# A minibinder for Rpo4, side chain by side chain

The target is DNA-directed RNA polymerase subunit Rpo4, from the TACK group.

Target sequence: MPKKIVECKEATISAVKEFLEKLKESVELSPMQRVTLDYASKLAKLPSEKAEALVSKLVEEFKLSRFTAVQIANILPQTIEELRTLLVVEGRIFLTSELEKMLSIIKEFSE

Starting minibinder: GNMSDVARFQSSPRGRRLLRELEAKADRAIADPDASDERLLRVIVELLAGAAEFLEEYGDDLSPTEQRYAMAKGIELAPRVLKKLAAQNQ

Computed backbone of the complex, before any changes:
Amino acid sequence: MPKKIVECKEATISAVKEFLEKLKESVELSPMQRVTLDYASKLAKLPSEKAEALVSKLVEEFKLSRFTAVQIANILPQTIEELRTLLVVEGRIFLTSELEKMLSIIKEFSE
Amino acid sequence: GNMSDVARFQSSPRGRRLLRELEAKADRAIADPDASDERLLRVIVELLAGAAEFLEEYGDDLSPTEQRYAMAKGIELAPRVLKKLAAQNQ
Repeated sequence: MPKKIVECKEATISAVKEFLEKLKESVELSPMQRVTLDYASKLAKLPSEKAEALVSKLVEEFKLSRFTAVQIANILPQTIEELRTLLVVEGRIFLTSELEKMLSIIKEFSE
Repeated sequence: GNMSDVARFQSSPRGRRLLRELEAKADRAIADPDASDERLLRVIVELLAGAAEFLEEYGDDLSPTEQRYAMAKGIELAPRVLKKLAAQNQ
């Protein structure tokens, strides 16, 4: 059984993948942990460091909550409409030019 | 089509069911004043794995964006239960 988890921050898919990969080095993963690692590995497009850099840039440039920035980094929306869906929780209106800039940043990090 | 993949997943019968089930599981665990540490740990594992198990069953019918959204939901909810577990143990 893993030790107490000290921090309860919003996590990226990449952070979950890298945590489970490291854990697998020292213990045998449970069936549920293996399924989770398999899908995190399939779906993570960015290494954890780069995913956190994207989160930080979105928070800094657009004043997004960390929650929303992490959702964007996990989901990697490809269209303005996908991005709008994720931004609903921010409770404010974003200009189309701001959304286009967000998508440009997201695509830059995803390549 | 003008509806995003995220909105399409959120409105689909399978998507709504997954989202409702994961959210209810987290909410029940958080609301239960008598939840044991063992139960909270189990719920955390189930939230993280529940989206992955859903994708194992239905993922071939979903776009990569929809798959990431489903997975991200499980990852989003687990820390809320972990926060309760941490509070119980100081």

All structures and binding effects described here come from computation, and none has been measured.

## Binder helices 3 and 4

What does V45→W do in helix 3 of the starting binder?

Result: Predicted affinity falls sharply. Valine rests against target M32, whereas the tryptophan design cannot be placed reliably on the target. The large ring may be hard to accommodate in this sequence. The start remains the reference, the best design so far, on which each change is made.

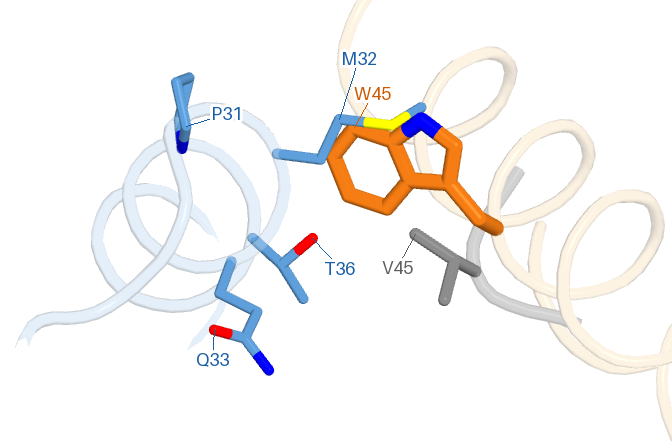
V45→W laid onto the starting pose near target M32, Q33 and T36, with the old side chain gray, the new one orange and target residues blue. In every panel, a dashed line is a polar contact in that particular model; only those that persist from model to model count as bonds in the text.

How does M71→F fare in helix 4?

Result: This design is a far better predicted binder and becomes the reference. Methionine touches target I13, A40 and L43. Phenylalanine keeps those neighbors and also reaches T36 and Y39, suggesting that its flat, rigid ring fills this mostly nonpolar patch more completely.

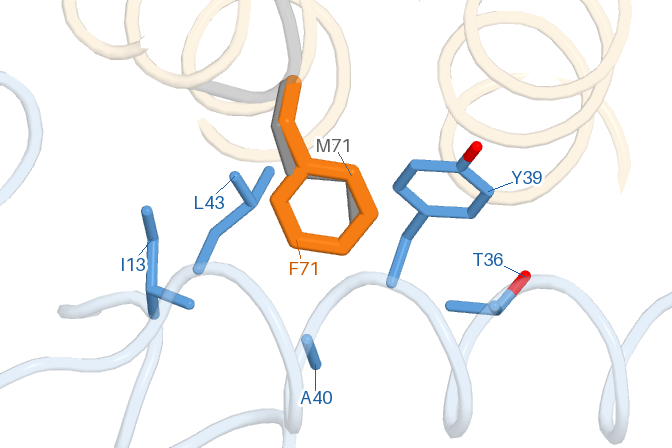
M71→F among target I13, T36, Y39, A40 and L43.

One turn along the binder helix, what comes of I75→M?

Result: The predicted effect is strongly negative. Isoleucine lies against target A11, I13 and V16, and methionine adds T12. Other contacts shift, with binder A52 leaving target Y39. Despite methionine's longer reach, a stiffer, branched side chain probably fits better.

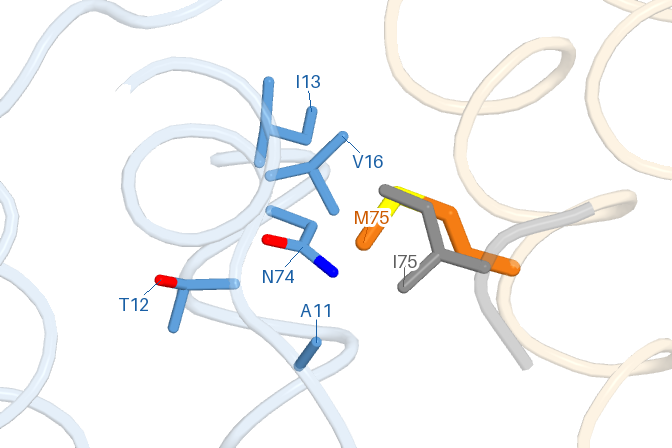
I75→M beside target A11, T12, I13 and V16.

What happens with A49→V in helix 3?

Result: The change is expected to hurt. Either residue touches target M32, but with valine, binder V45 and E46 lose that contact while E53 gains it. The extra bulk seems to shift how the helix sits.

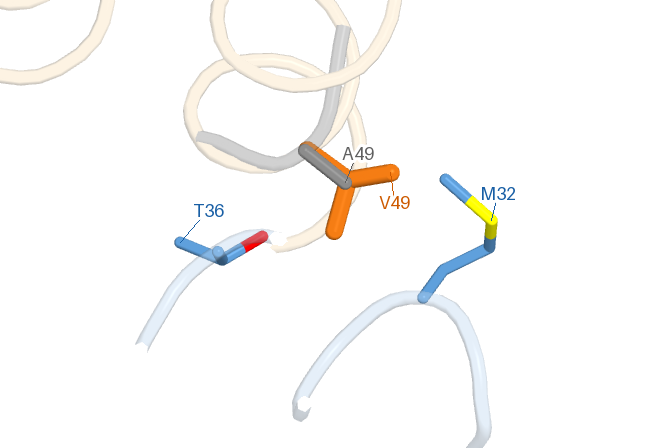
A49→V near target M32 and T36.

## The binder's N-terminal loop and helical face

What is the effect of S4→A in the binder's opening loop?

Result: Predicted affinity drops steeply. Serine nestles against target E81 and E82 and hydrogen-bonds to T85, while alanine only grazes E82. The two side chains differ by just a hydroxyl, so that group likely secures the loop.

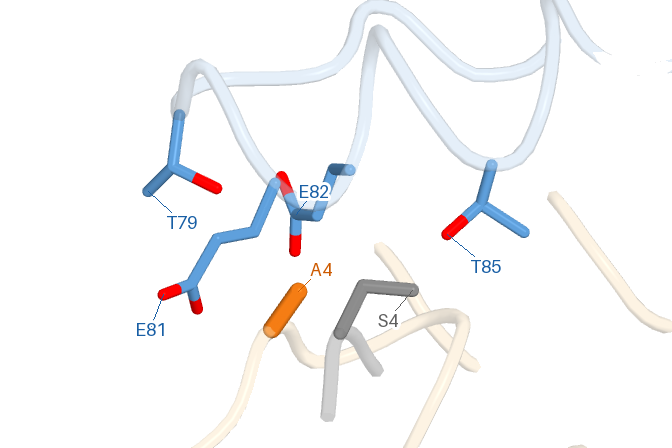
S4→A beside target E81, E82 and T85.

How does helix 3 respond to L55→W?

Result: The design is far inferior by the score. Leucine leans on target Y39 and hydrogen-bonds to it through the backbone. With tryptophan, no dependable binding arrangement emerges, possibly because the double ring crowds the tyrosine.

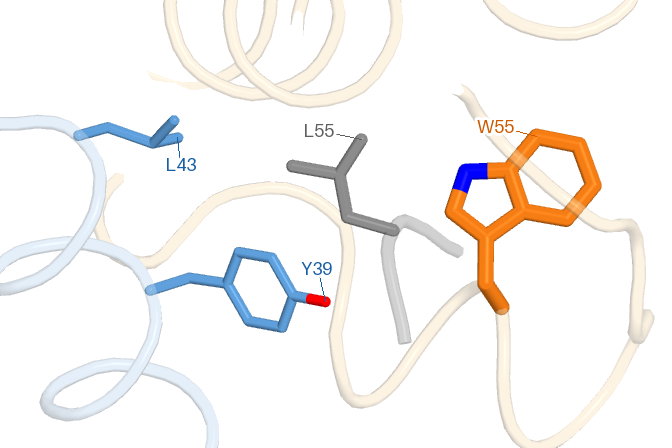
L55→W laid onto the reference pose near target Y39 and L43.

What if the binder trades a charge for a nonpolar chain, with E46→M?

Result: This makes a poorer predicted binder. Glutamate and methionine both touch target M32, and pairing methionines is chemically reasonable. However, binder V45 loses its own contact with M32, which may outweigh any benefit.

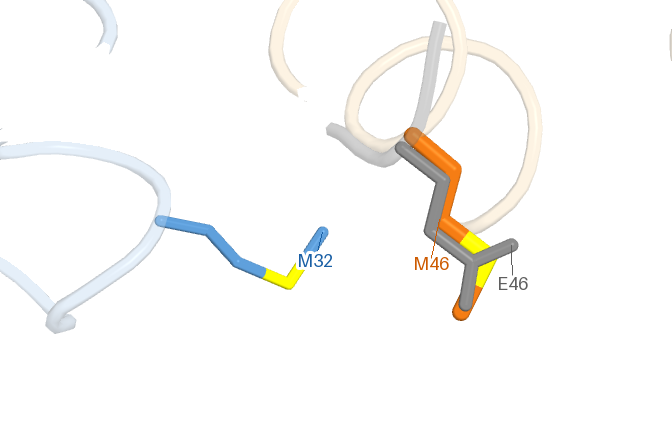
E46→M next to target M32.

Back at binder position 55, how does L55→F compare with the reference?

Result: Predicted affinity falls a long way. Leucine's fit against target Y39 gives way to an uncertain placement of the whole binder. Phenylalanine is smaller than tryptophan, so even a modest aromatic ring appears awkward here.

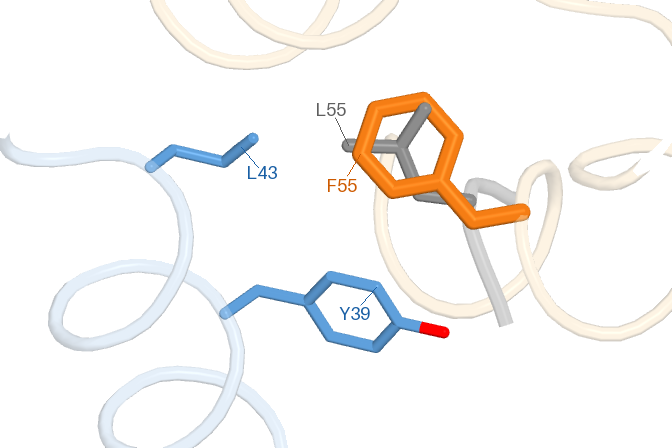
L55→F beside target Y39 and L43.

## Along binder helix 4

What does E76→H do?

Result: The predicted effect is negative. Histidine touches target F67, just as glutamate does. Elsewhere, binder V45 loses target M32, while binder E56 and L82 gain target V35 and C8, respectively. These mixed shifts offer no clear explanation.

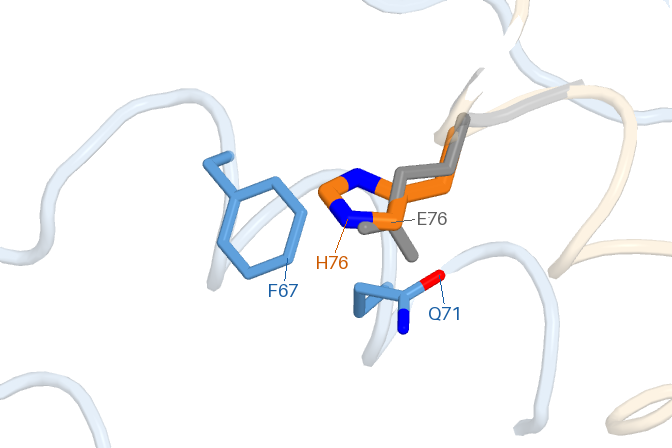
E76→H near target F67 and Q71.

What follows from enlarging the binder's ring with F71→W?

Result: The change is expected to hurt badly. Phenylalanine fits among target I13, T36, Y39, A40 and L43, but tryptophan leaves the complex without a trustworthy structure. The site seems to have a size limit, and F71 stays.

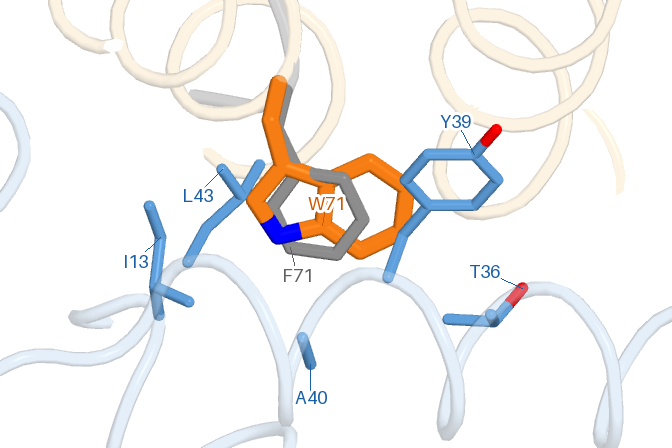
F71→W among target I13, T36, Y39, A40 and L43.

Farther along the helix, how does P79→Q play out?

Result: Predicted affinity rises greatly, and Q79 joins F71 in the reference. Proline only brushes target C8 and K9. Glutamine hydrogen-bonds to the backbone of target K9 and A11 and lies against E10. Loops often leave backbone groups free to pair with an amide, which plausibly explains the gain. Removing proline may also steady the binder's helix.

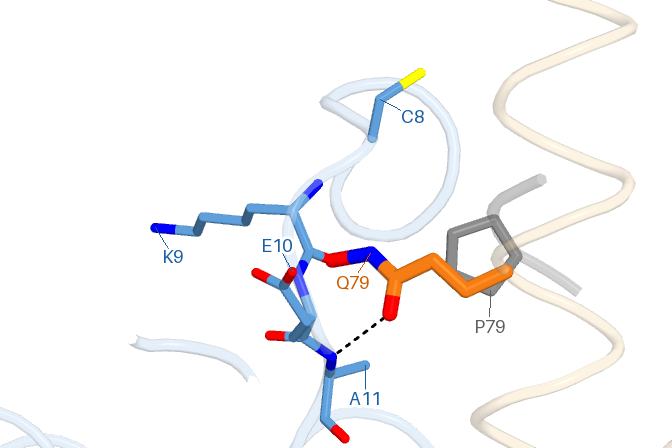
P79→Q alongside target C8, K9, E10 and A11.

And T65→H, near the start of the same helix?

Result: This design is a much poorer predicted binder. Threonine skims target I75, L76, Q78 and E82. Histidine presses against Q78 and E82 and hydrogen-bonds to the L76 backbone. Meanwhile, binder D5 loses its backbone hydrogen bond to target E82, and binder R68 leaves target L76. The new interactions may displace more valuable ones.

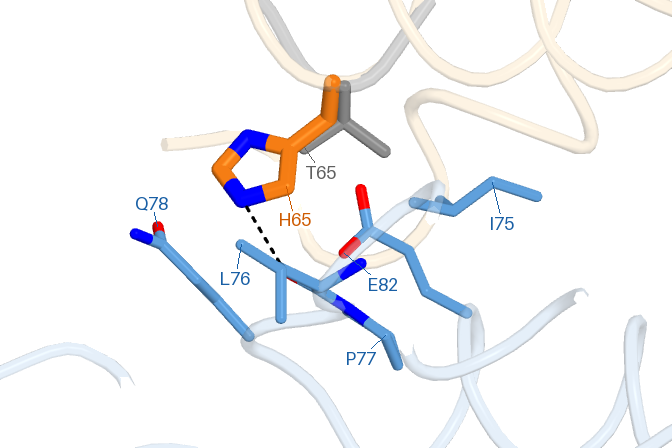
T65→H near target I75, L76, Q78 and E82.

Where does Q79→A leave the binder?

Result: It is inferior to the reference by the score. Glutamine's hydrogen bonds to target K9 and A11 disappear, and alanine finds no lasting contact. Since alanine suits helices well, glutamine's advantage probably goes beyond simply replacing proline.

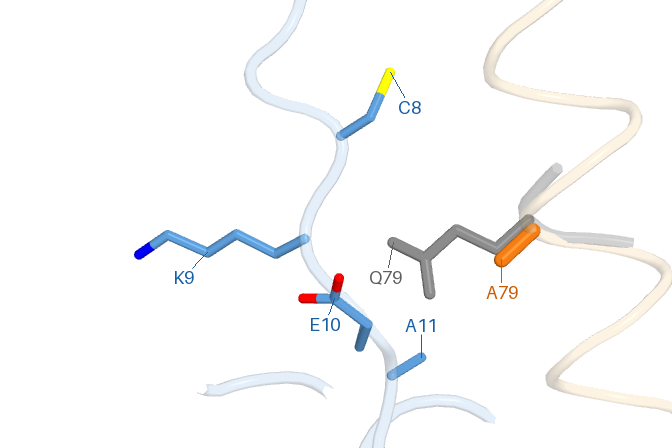
Q79→A beside target C8 through A11.

What about A72→L in the middle of the helix?

Result: The predicted effect is large and negative. Alanine sits against target N74 and I75, while the leucine design has no convincing bound position. Where helices approach closely, there may be room for little more than a methyl group.

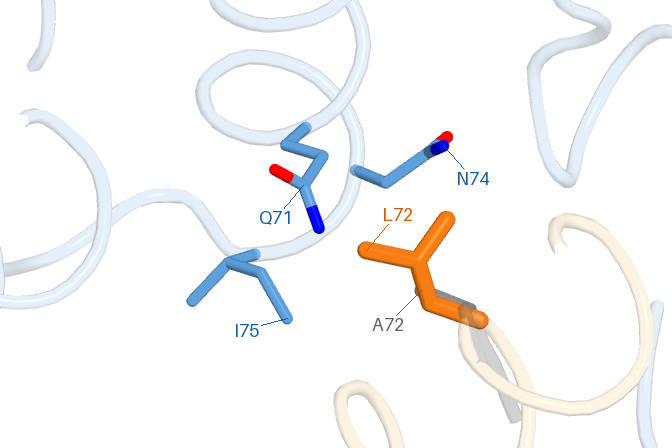
A72→L facing target Q71, N74 and I75.

## The target surface from A11 to Y39

What does V45→W do in the current reference, which carries F71 and Q79?

Result: Predicted affinity rises, making this the new reference. Valine reaches only target M32, but tryptophan spreads across F19, L20, M32, Q33 and T36. Burying this largely nonpolar surface apparently outweighs the loss of binder L55's backbone hydrogen bond to target Y39.

The same change is strongly unfavorable by the score in the starting design. F71, Q79 or both may hold the binder steadily enough for the ring to settle, though these designs do not separate their roles.

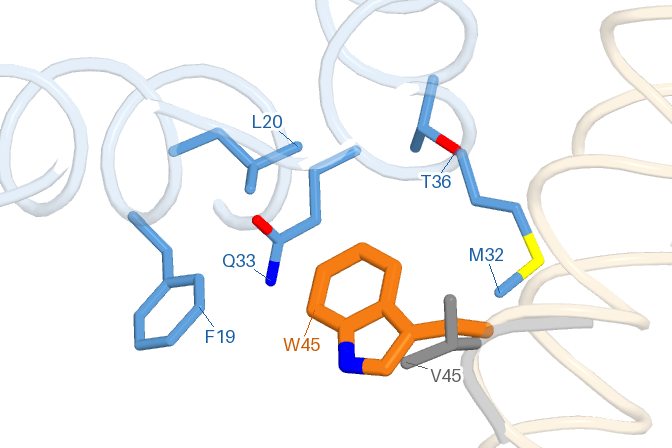
V45→W among target F19, L20, M32, Q33 and T36.

How does the binder take I75→Y?

Result: The design is far inferior by the score. Isoleucine tucks against target A11, I13 and V16, whereas with tyrosine the binder's placement becomes unreliable. Together with the methionine design, this points to a site suited to a compact, branched residue.

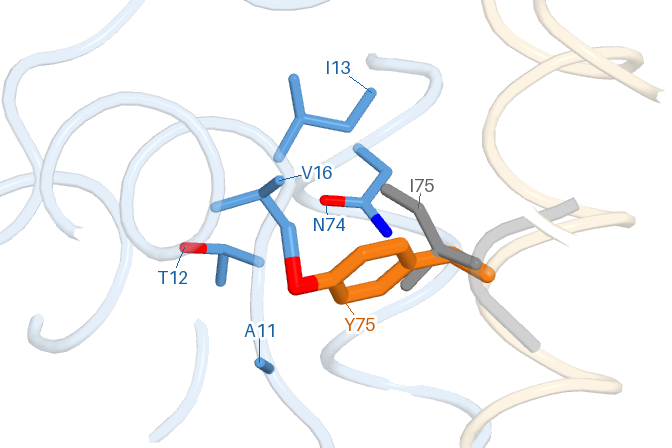
I75→Y near target A11, I13, V16 and N74.

What does a flexible chain do in helix 3, with L55→M?

Result: Predicted affinity falls. Methionine preserves leucine's contact with target Y39, but binder E53 loses target V35 and binder R68 loses target L76. Leucine's shape may help seat the wider interface, so L55 stays.

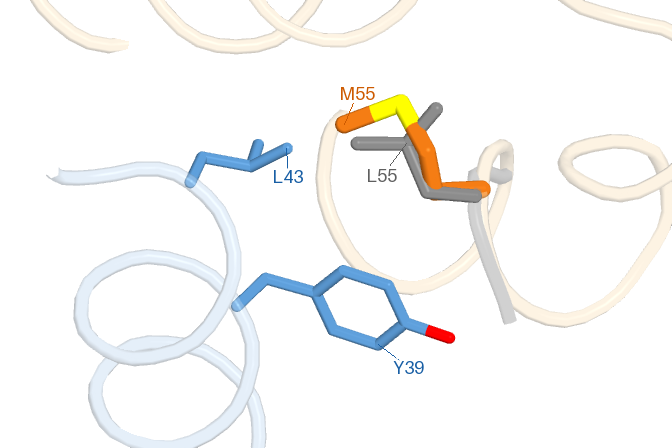
L55→M beside target Y39 and L43.

## The whole interface

The best design combines V45→W, M71→F and P79→Q. It is a far better predicted binder than the start, with a confidently modelled interface.

Final sequence: GNMSDVARFQSSPRGRRLLRELEAKADRAIADPDASDERLLRVIWELLAGAAEFLEEYGDDLSPTEQRYAFAKGIELAQRVLKKLAAQNQ

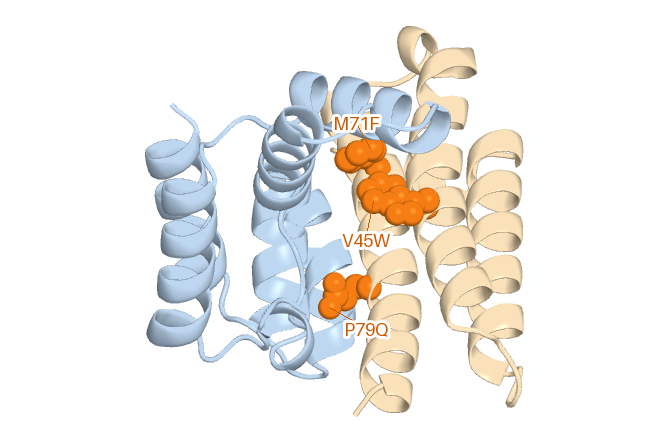
The final complex, with the target pale blue, the binder pale orange and the changed side chains W45, F71 and Q79 as orange spheres.

The predictions favor a nonpolar core with carefully sized side chains. On the binder, that means phenylalanine at 71 against target I13, Y39, A40 and L43, isoleucine at 75 against target A11, I13 and V16, and leucine at 55 against target Y39. With F71 and Q79 present, tryptophan is preferred at 45, covering the target patch around F19, L20 and M32.

At the edges, they favor hydrogen-bonding residues: serine at binder position 4 for target T85, and glutamine at 79 for the target backbone around K9. Glutamate also scores above the alternatives tried at binder positions 46 and 76.

They argue against enlarging binder A49 or A72, placing aromatic rings at 55 or 75, or growing F71 into tryptophan. They also disfavor histidine at 65, where new contacts come at the expense of existing ones.